# Designing a minibinder against a YitH/HolE acetyltransferase domain

The target is a YitH/HolE acetyltransferase (GNAT) domain-containing protein from Acidobacteriota, and the sequence used may be just one domain of it. The site combines an exposed, arginine-rich strand, the long loop that follows it, and nearby helices. Every structure and binding outcome described here is a computational prediction, not a measurement.

Target sequence: MGRPLYRQLGFEDECPIERWARIGGTRELPGAPGGARPREPAPVAAAAALDCGAFGADRSELLSLLAAGDSADLPGEGFAMGRPGSRAAYFGPCVARSPEAARTLLEWFLARRQGETVYWDLLPGNPAAIRLARAAGFEPLRRLVRMARPGRARQPPDEPLRRRDSDVFAIAGFEYG

Starting binder, 63 residues: MEYKPVFTLIYHDEDDGKFSSATVEEDENGNFWLDAYDDDGESKTFKISDSWHAALAARADAR

The two are predicted to dock like this:
Amino acid sequence: MGRPLYRQLGFEDECPIERWARIGGTRELPGAPGGARPREPAPVAAAAALDCGAFGADRSELLSLLAAGDSADLPGEGFAMGRPGSRAAYFGPCVARSPEAARTLLEWFLARRQGETVYWDLLPGNPAAIRLARAAGFEPLRRLVRMARPGRARQPPDEPLRRRDSDVFAIAGFEYG
Amino acid sequence: MEYKPVFTLIYHDEDDGKFSSATVEEDENGNFWLDAYDDDGESKTFKISDSWHAALAARADAR
């Protein structure tokens, strides 16, 4: 029902996103004690710097809010946060400069949420994220569509900062853009 | 204080009818605010940076 109704209200499709899920209690966590141990919590300024390079904006206020949940970083290489949800624990945001950093952060999160079902919203345009999700026992659950309806601002928008979608391994949440 | 909507992004989950939205608004002083509505029905409103507004606006204008 949603897409035809939203089109009547002036929304247009913008991009796909995929939700992946790992069912809790059906699989042991990978026992990978090797590699660097992430710093807990991620300092907000460090996370904001990595996020700005990947997402393309200063989201320090959001990251301060989300840091109250699960939070860790590999300094200069990546960070991840997560939180409880009504149906599953949520892995996101995650920004990493390499798939190896993302893997370390994901393993950290899965160990903290051992036994829980986990949702992970990722960009299908980042194939490294998809490969990592499969390797960690996630399966695709849903395809979602971001739709947009523009309005008019009195102040023209600034030019957006550079973004690197390949460094975005998990989005922060649909409601944050 | 008056708020003027700038744009809305909606993420629709067709399987269970839940949705999430991000509405950006501009106040009289030119500051931008995000009304974040999650799929559990919880909402948050907070001031956002000019760069975050620009990033969301660019995403809303993509075609």

The binder begins with its first strand paired against the target's Val145 to Gly151. Its sheet covers the target's Phe174 to Tyr176, and its helix lies between the target's Phe55 to Leu62 and Pro157 to Arg163. Each trial mutates the best design so far.

## The paired strand and the face of the sheet

Trial 1 makes His12Val in the binder's first strand, and predicted affinity falls far below that of the starting design. Valine keeps histidine's contacts with the target's Gly2 and Tyr6, along with the backbone hydrogen bond to Val145, so nothing local explains the drop. Farther away, binder Glu26 loses hold of the target's Arg154.

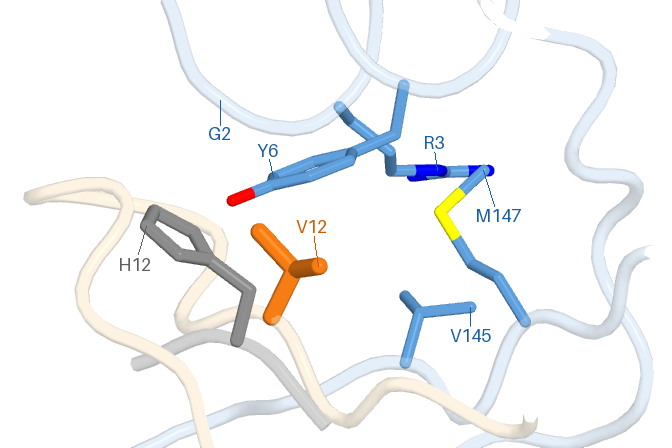
His12Val near target Gly2, Tyr6 and Val145, with the old side chain gray, the new one orange and target residues blue. Throughout, dashed lines are the polar contacts of just the one model drawn; the text counts only contacts that most of the models share.

Trial 2 combines Ala22Arg in the second strand with Asp50Pro at the start of the helix, and the model reads it as a major downgrade. Ala22 originally rests against the target's Glu175, and Asp50 sits near its Asp158. The variant cannot be placed reliably, so its contacts are unknown and neither mutation can be singled out.

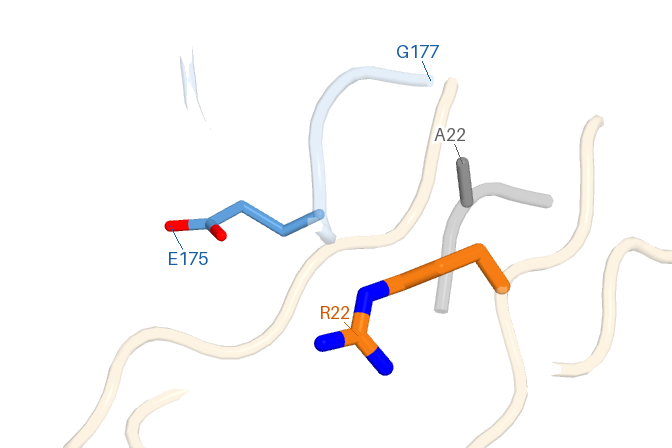
Ala22Arg with target Glu175 and Gly177.

Trial 3 sets Asp38Asn, in the third strand, against the best design so far, and the predicted advantage goes to the variant. Aspartate puts a negative charge beside the target's Glu175. Asparagine keeps that contact with a neutral side chain of similar size, which probably relieves repulsion. The first strand also resettles: binder His12 loses its bond to target Val145, and binder Tyr11 now faces the target's Arg3, Tyr6 and Met147. Asn38 is carried forward.

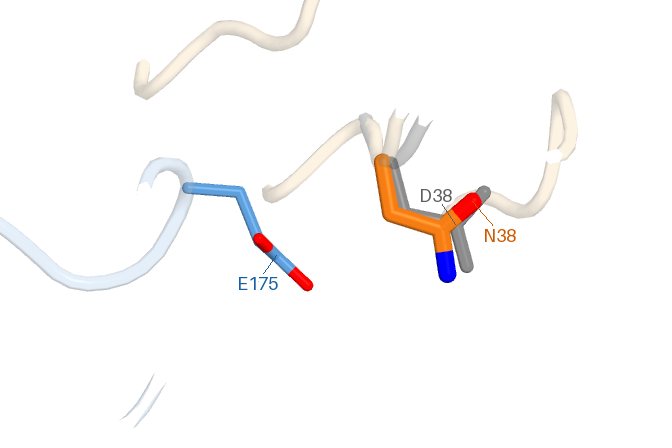
Asp38Asn beside target Glu175.

Trial 4 evaluates Phe7Tyr and Tyr11Leu, both in the first strand, which together hurt predicted binding badly. Position 7 moves from the target's Phe11 and Arg149 to Pro150, while Leu11 leaves the tyrosine's partners for Arg146 and Phe174. The strand evidently sits differently, and binder Glu26 again lets go of target Arg154. The cost cannot be divided between the two mutations.

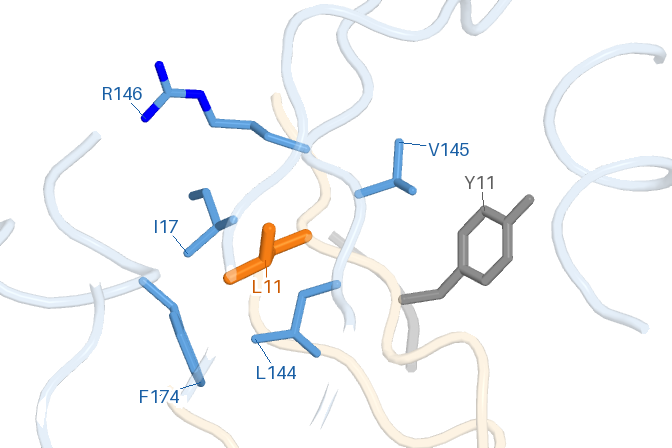
Tyr11Leu near target Leu144, Arg146 and Phe174, with the old binder overlaid on the new pose.

Trial 5 pairs Tyr11Thr with the loop mutation Asp40Glu, and the computed call is that binding is up. Thr11 trades the target's Arg3, Tyr6 and Met147 for Leu144 and Phe174, and hydrogen-bonds to the Phe174 backbone. Threonine favors strands and offers both a methyl group and a hydroxyl, which may suit this spot. Binder His12 regains its pairing with target Val145, and Glu40 bonds to target Ser86 as aspartate does. Neither mutation is tested alone, and both are kept.

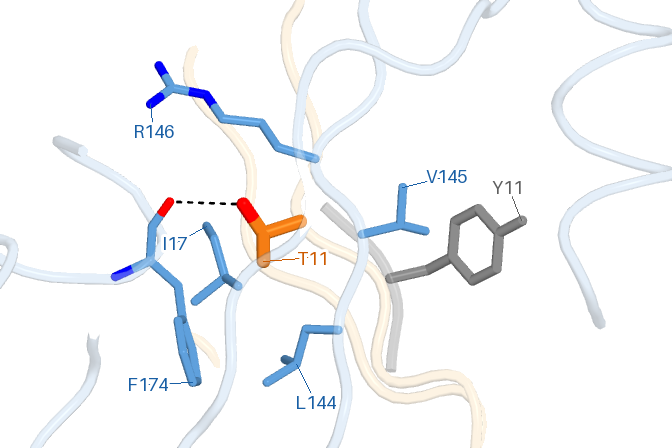
Tyr11Thr near target Leu144, Val145 and Phe174, with the old binder overlaid on the new pose.

## Contacts around the target's Leu65 and Pro160

Trial 6 builds Lys44Leu into the fourth strand, giving a variant predicted to be the weaker binder. Lysine lies against the target's Leu65, whereas leucine only grazes Leu65 and Tyr176. Lysine's long aliphatic stem seems to provide reach that the shorter, branched side chain lacks, despite leucine's greater hydrophobicity.

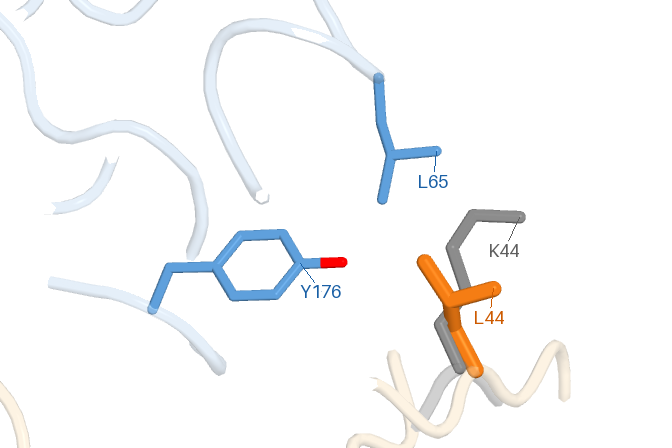
Lys44Leu with target Leu65 and Tyr176.

Trial 7 makes Tyr37Phe in the third strand and Ala58Thr in the helix, and modelled affinity declines. Either ring at position 37 hardly reaches the target's Glu175, and either residue at 58 meets its Pro160. These contacts do not explain the loss, though beta-branched threonine is generally less comfortable in a helix than alanine.

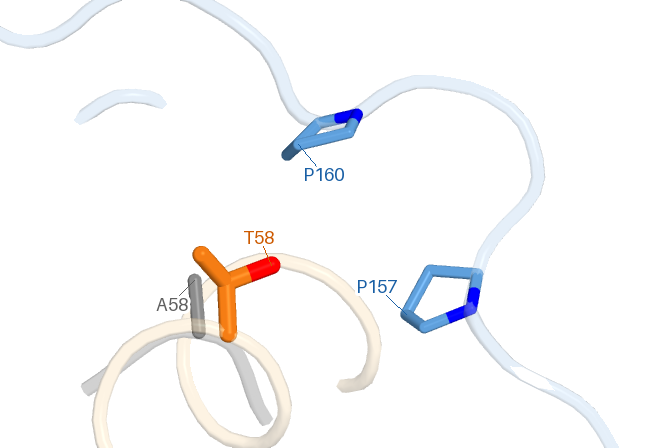
Ala58Thr with target Pro157 and Pro160.

## The binder's loops

Trial 8 checks Asp39Ser, which looks like a wash in the prediction. This loop aspartate touches the target's Phe174, and serine finds no lasting partner. The contact appears dispensable, though a new salt bridge from binder Glu26 to target Arg154 may offset its loss. Asp39 stays.

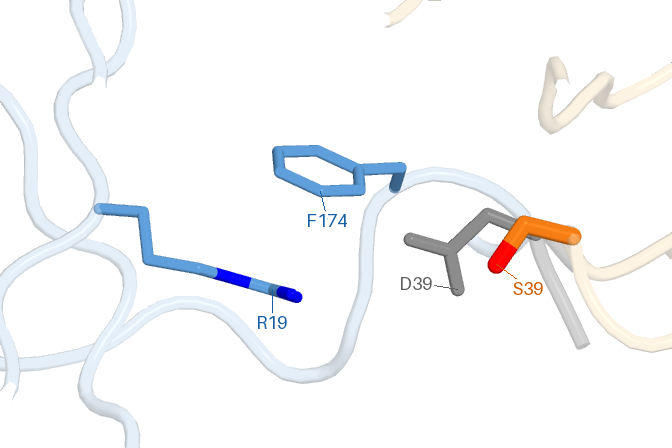
Asp39Ser with target Arg19 and Phe174.

Trial 9 compares Glu14Gln, in a loop, plus Phe19Leu, in the second strand, with the best design so far, and the predicted result is a tie. Glutamine gives up a salt bridge to the target's Arg3 and a backbone hydrogen bond to Arg143. Leu19 settles against the target's Leu144 and Phe174, whereas phenylalanine only skims Tyr6. A polar loss and a hydrophobic gain may cancel, and neither mutation is kept.

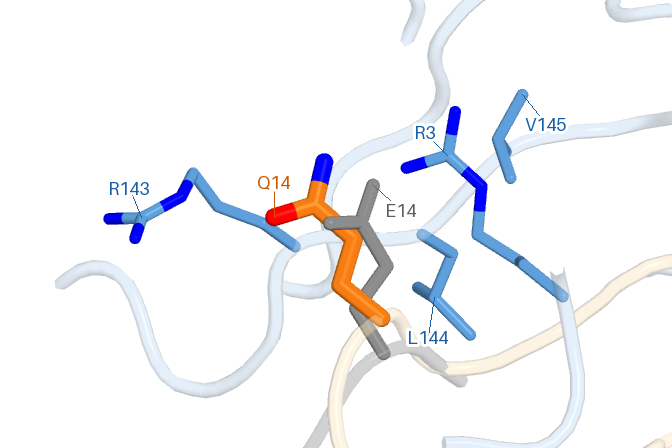
Glu14Gln with target Arg3, Arg143 and Leu144.

## The helix and its surroundings

Trial 10 evaluates Asp50Tyr at the start of the helix, which sharply hurts computed binding. Tyrosine removes the negative charge beside the target's Asp158, but it makes only glancing contact with Pro157. Binder Glu26 also loses the target's Ala153 and Arg154. Removing a repulsion is apparently not enough when the replacement finds no good partner.

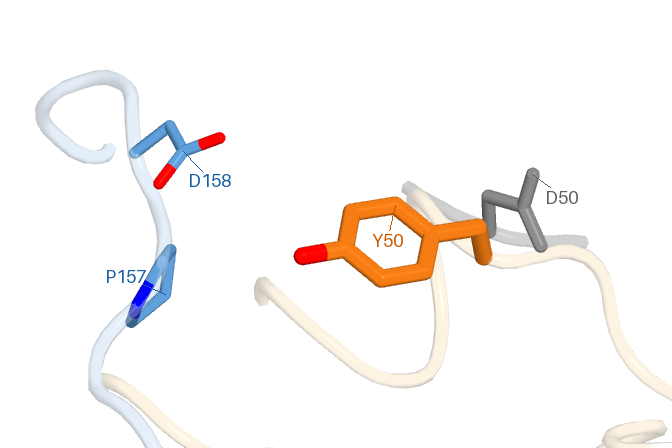
Asp50Tyr with target Pro157 and Asp158.

Trial 11 combines the loop mutation Asp16Gln with Arg63Gln at the binder's C-terminus, and predicted binding is down. Asp16 forms a salt bridge with the target's Arg142, which neutral glutamine scarcely reaches. Position 63 has no stable target contact in either form. The lost charge pair is the likelier cause, although it is not isolated.

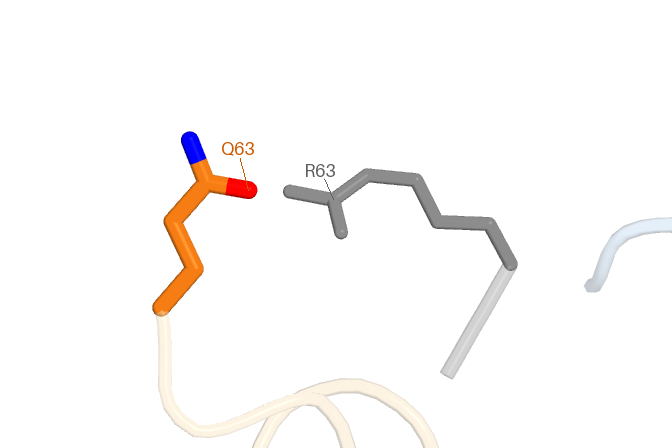
Arg63Gln, with the old binder overlaid on the new pose and no target residue near enough to draw.

Trial 12 builds Ala55His and Arg59Trp into the helix, and the variant is predicted to be much the weaker binder. Histidine fills more space than alanine, meeting the target's Phe55 to Ala57, Leu161 and Arg163. Trp59 keeps contact with the target's Glu14 and adds Ala148, but loses arginine's hydrogen bond to the Phe55 backbone. Escaping the like charges of target Arg146 and Arg163 does not rescue the pair. Two bulky rings may crowd this face, and binder Glu26 again loses bonds to the target's long loop.

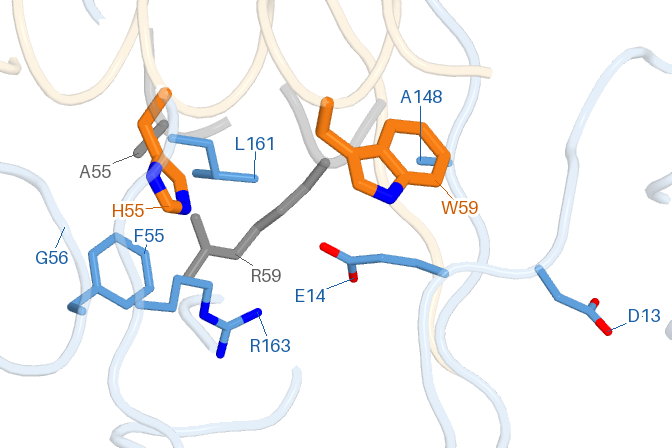
Arg59Trp and Ala55His among target Glu14, Phe55, Ala148, Leu161 and Arg163.

Trial 13 makes Ala58Glu, and predicted affinity declines relative to the best design so far. Glutamate touches the target's Pro160 as alanine does, with no partner for its charge, while binder Glu26 loses its backbone bonds to target Arg154 and Gln155. Taken with the threonine variant, this suggests that extra size at position 58 buys nothing.

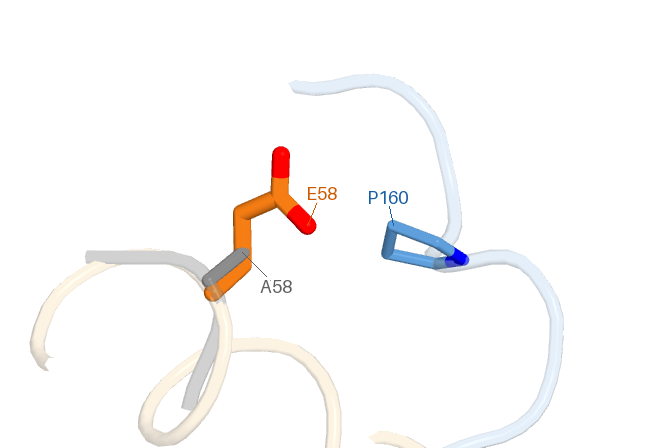
Ala58Glu against target Pro160.

Trial 14 checks Glu40Asp in a loop together with Ala54Asn in the helix, and the pair looks like a downgrade in the model. The shorter acid loses its hydrogen bond to the target's Ser86. Asn54 keeps alanine's contact with target Asp158 and adds a bond to its backbone, but binder Glu26 and Phe32 both leave target Ala153. Either the shortened acid or asparagine's poorer helix propensity could outweigh the new bond.

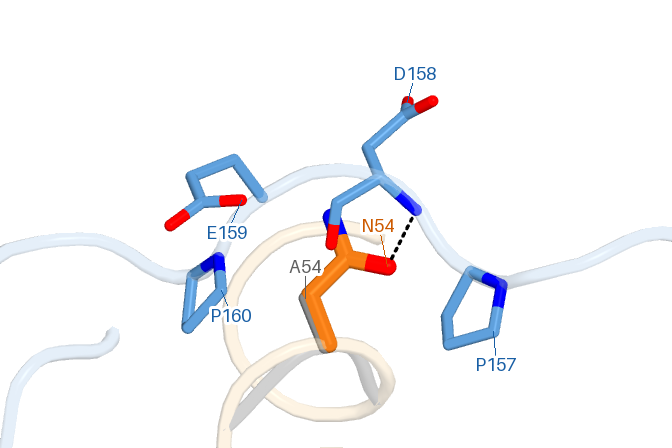
Ala54Asn beside target Pro157, Asp158 and Pro160.

Trial 15 sets Lys44Ala and Ser51Ala against the best design so far, which keeps the predicted advantage. Ala44 hardly reaches the target's Leu65, echoing the leucine variant. Ala51 still touches target Ala57 but loses Leu161 and serine's hydrogen bond to the Asp58 backbone. The binder shifts, and its Thr11 and His12 lose their previous backbone partners. Both trimmed side chains may help position it.

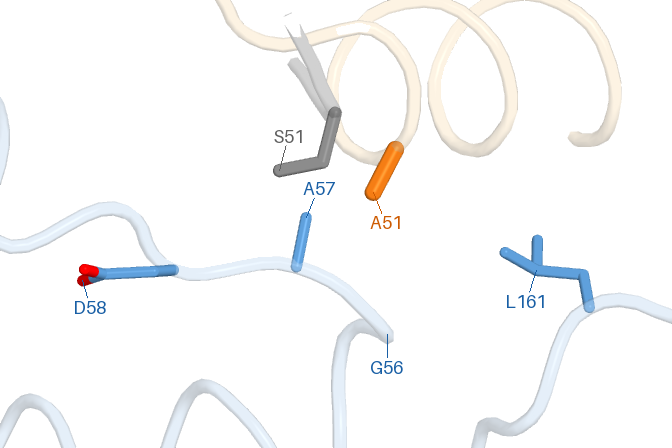
Ser51Ala with target Ala57, Asp58 and Leu161.

## The first strand and contacts across the site

Trial 16 evaluates Thr11Glu with the second-strand mutation Glu26Tyr, and they hurt predicted binding severely. Glu11 gains a salt bridge to the target's Arg142 but loses the hydrogen bond to the Phe174 backbone. Tyr26 touches target Arg154 without glutamate's bonds to the Arg154 and Gln155 backbone. The binder moves, breaking its His12 pairing with Val145 and its Asp16 bridge to Arg142. The new charge pair thus seems only to replace an existing one.

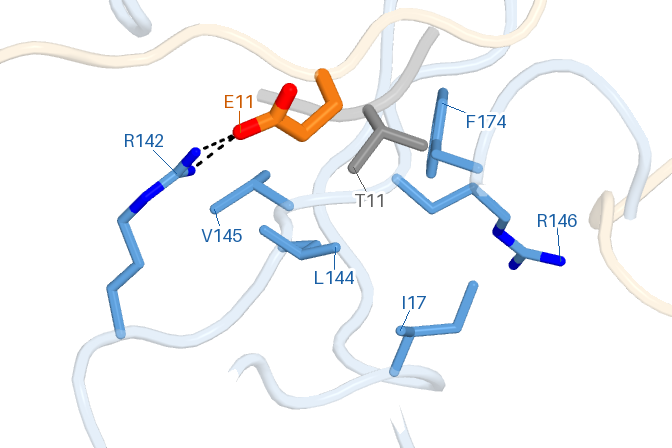
Thr11Glu with target Arg142, Leu144 and Phe174.

Trial 17 combines His12Val with Asp50Arg, and the computed call is that binding is up. Val12 again preserves the contacts with the target's Gly2, Tyr6 and Val145. Arg50 turns the repulsion with target Asp158 into a salt bridge, something neither tyrosine nor proline can offer. Binder Glu14 also gains a bridge to target Arg143, while binder Asp16 loses its bridge to Arg142. Because valine alone fares badly in trial 1, the charge reversal is the likelier source of the gain, but the background differs and Arg50 is never tested alone. Both mutations are carried forward.

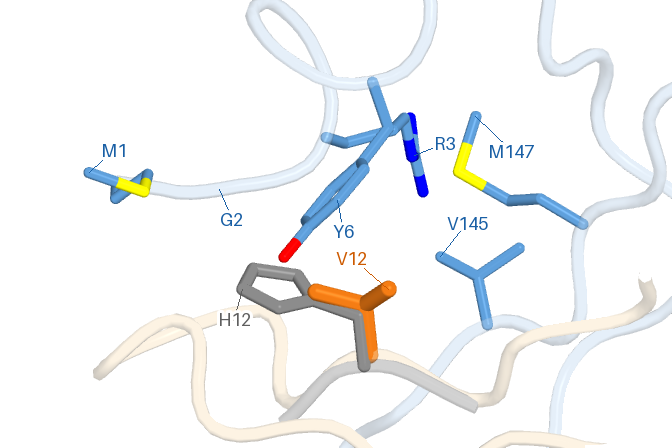
His12Val with target Gly2, Tyr6, Val145 and Met147.

Trial 18 builds Leu9Trp into the first strand and Phe46Leu into the fourth, and the variant is modelled as the weaker binder. Leu9 touches the target's Ala148, and tryptophan extends that contact to Phe55, Arg146, Tyr176 and Gly177. Phe46 spans the target's Glu61, Leu62, Leu65 and Tyr176, of which leucine keeps just Leu62. The wider reach at position 9 may fail to repay the lost ring, or may itself crowd the interface.

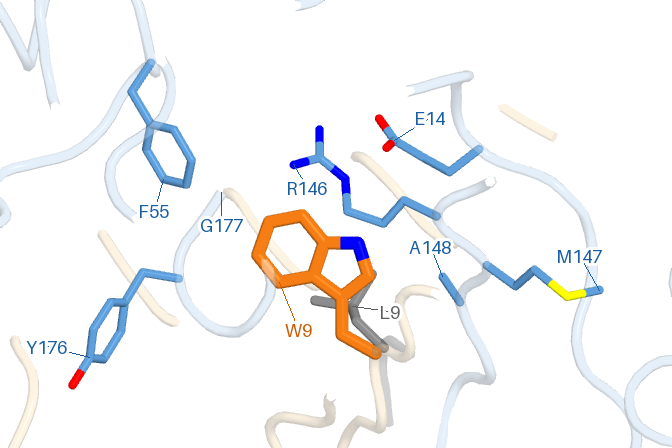
Leu9Trp among target Phe55, Arg146, Ala148 and Tyr176.

## The resulting design

The best design overall comes from trial 17 and carries Tyr11Thr, His12Val, Asp38Asn, Asp40Glu and Asp50Arg. It is predicted to bind far better than the starting design, with a confidently modelled interface.

Final sequence: MEYKPVFTLITVDEDDGKFSSATVEEDENGNFWLDAYNDEGESKTFKISRSWHAALAARADAR

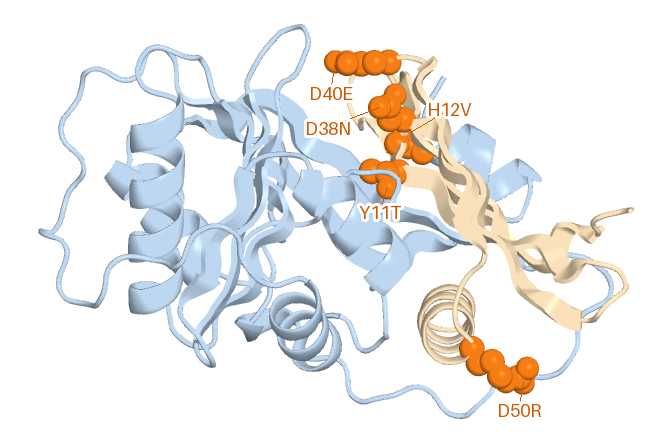
The final complex, with the target pale blue, the binder pale orange and side chains that differ from the start shown as orange spheres.

## What the target wants from a binder

The predictions favor a binder strand, positions 6 to 14, paired with the target's Arg143 to Gly151. Binder Ile10 supplies hydrophobic contact with target Tyr6, Phe11 and Met147, and a small, hydroxyl-bearing residue at 11 appears to suit Leu144 and Phe174. The evidence for valine at 12 is mixed.

On the sheet, the favored designs keep an aromatic ring at 46 over the target's Leu62, Leu65 and Tyr176, and a long side chain at 44 to reach Leu65. In the helix they keep Ser51 and Arg59 for hydrogen bonds to the target backbone, Trp52 against target Leu62, and alanines at 54, 55 and 58.

The predictions also favor matching charge locally: acids at binder positions 13 and 14 for the target's Arg142, Arg143 and Arg3, a neutral amide at 38 near Glu175, and probably arginine at 50 for Asp158. They disfavor acids facing those target acids, tyrosine at 50, shorter residues at 44 and added bulk along the helix face. Many weaker variants also loosen binder Glu26 from the target's Ala153 to Gln155, although the best design keeps only a bond to Gln155. Several add contacts at the mutated position and still lose predicted affinity, so a new contact is best judged alongside whatever it displaces.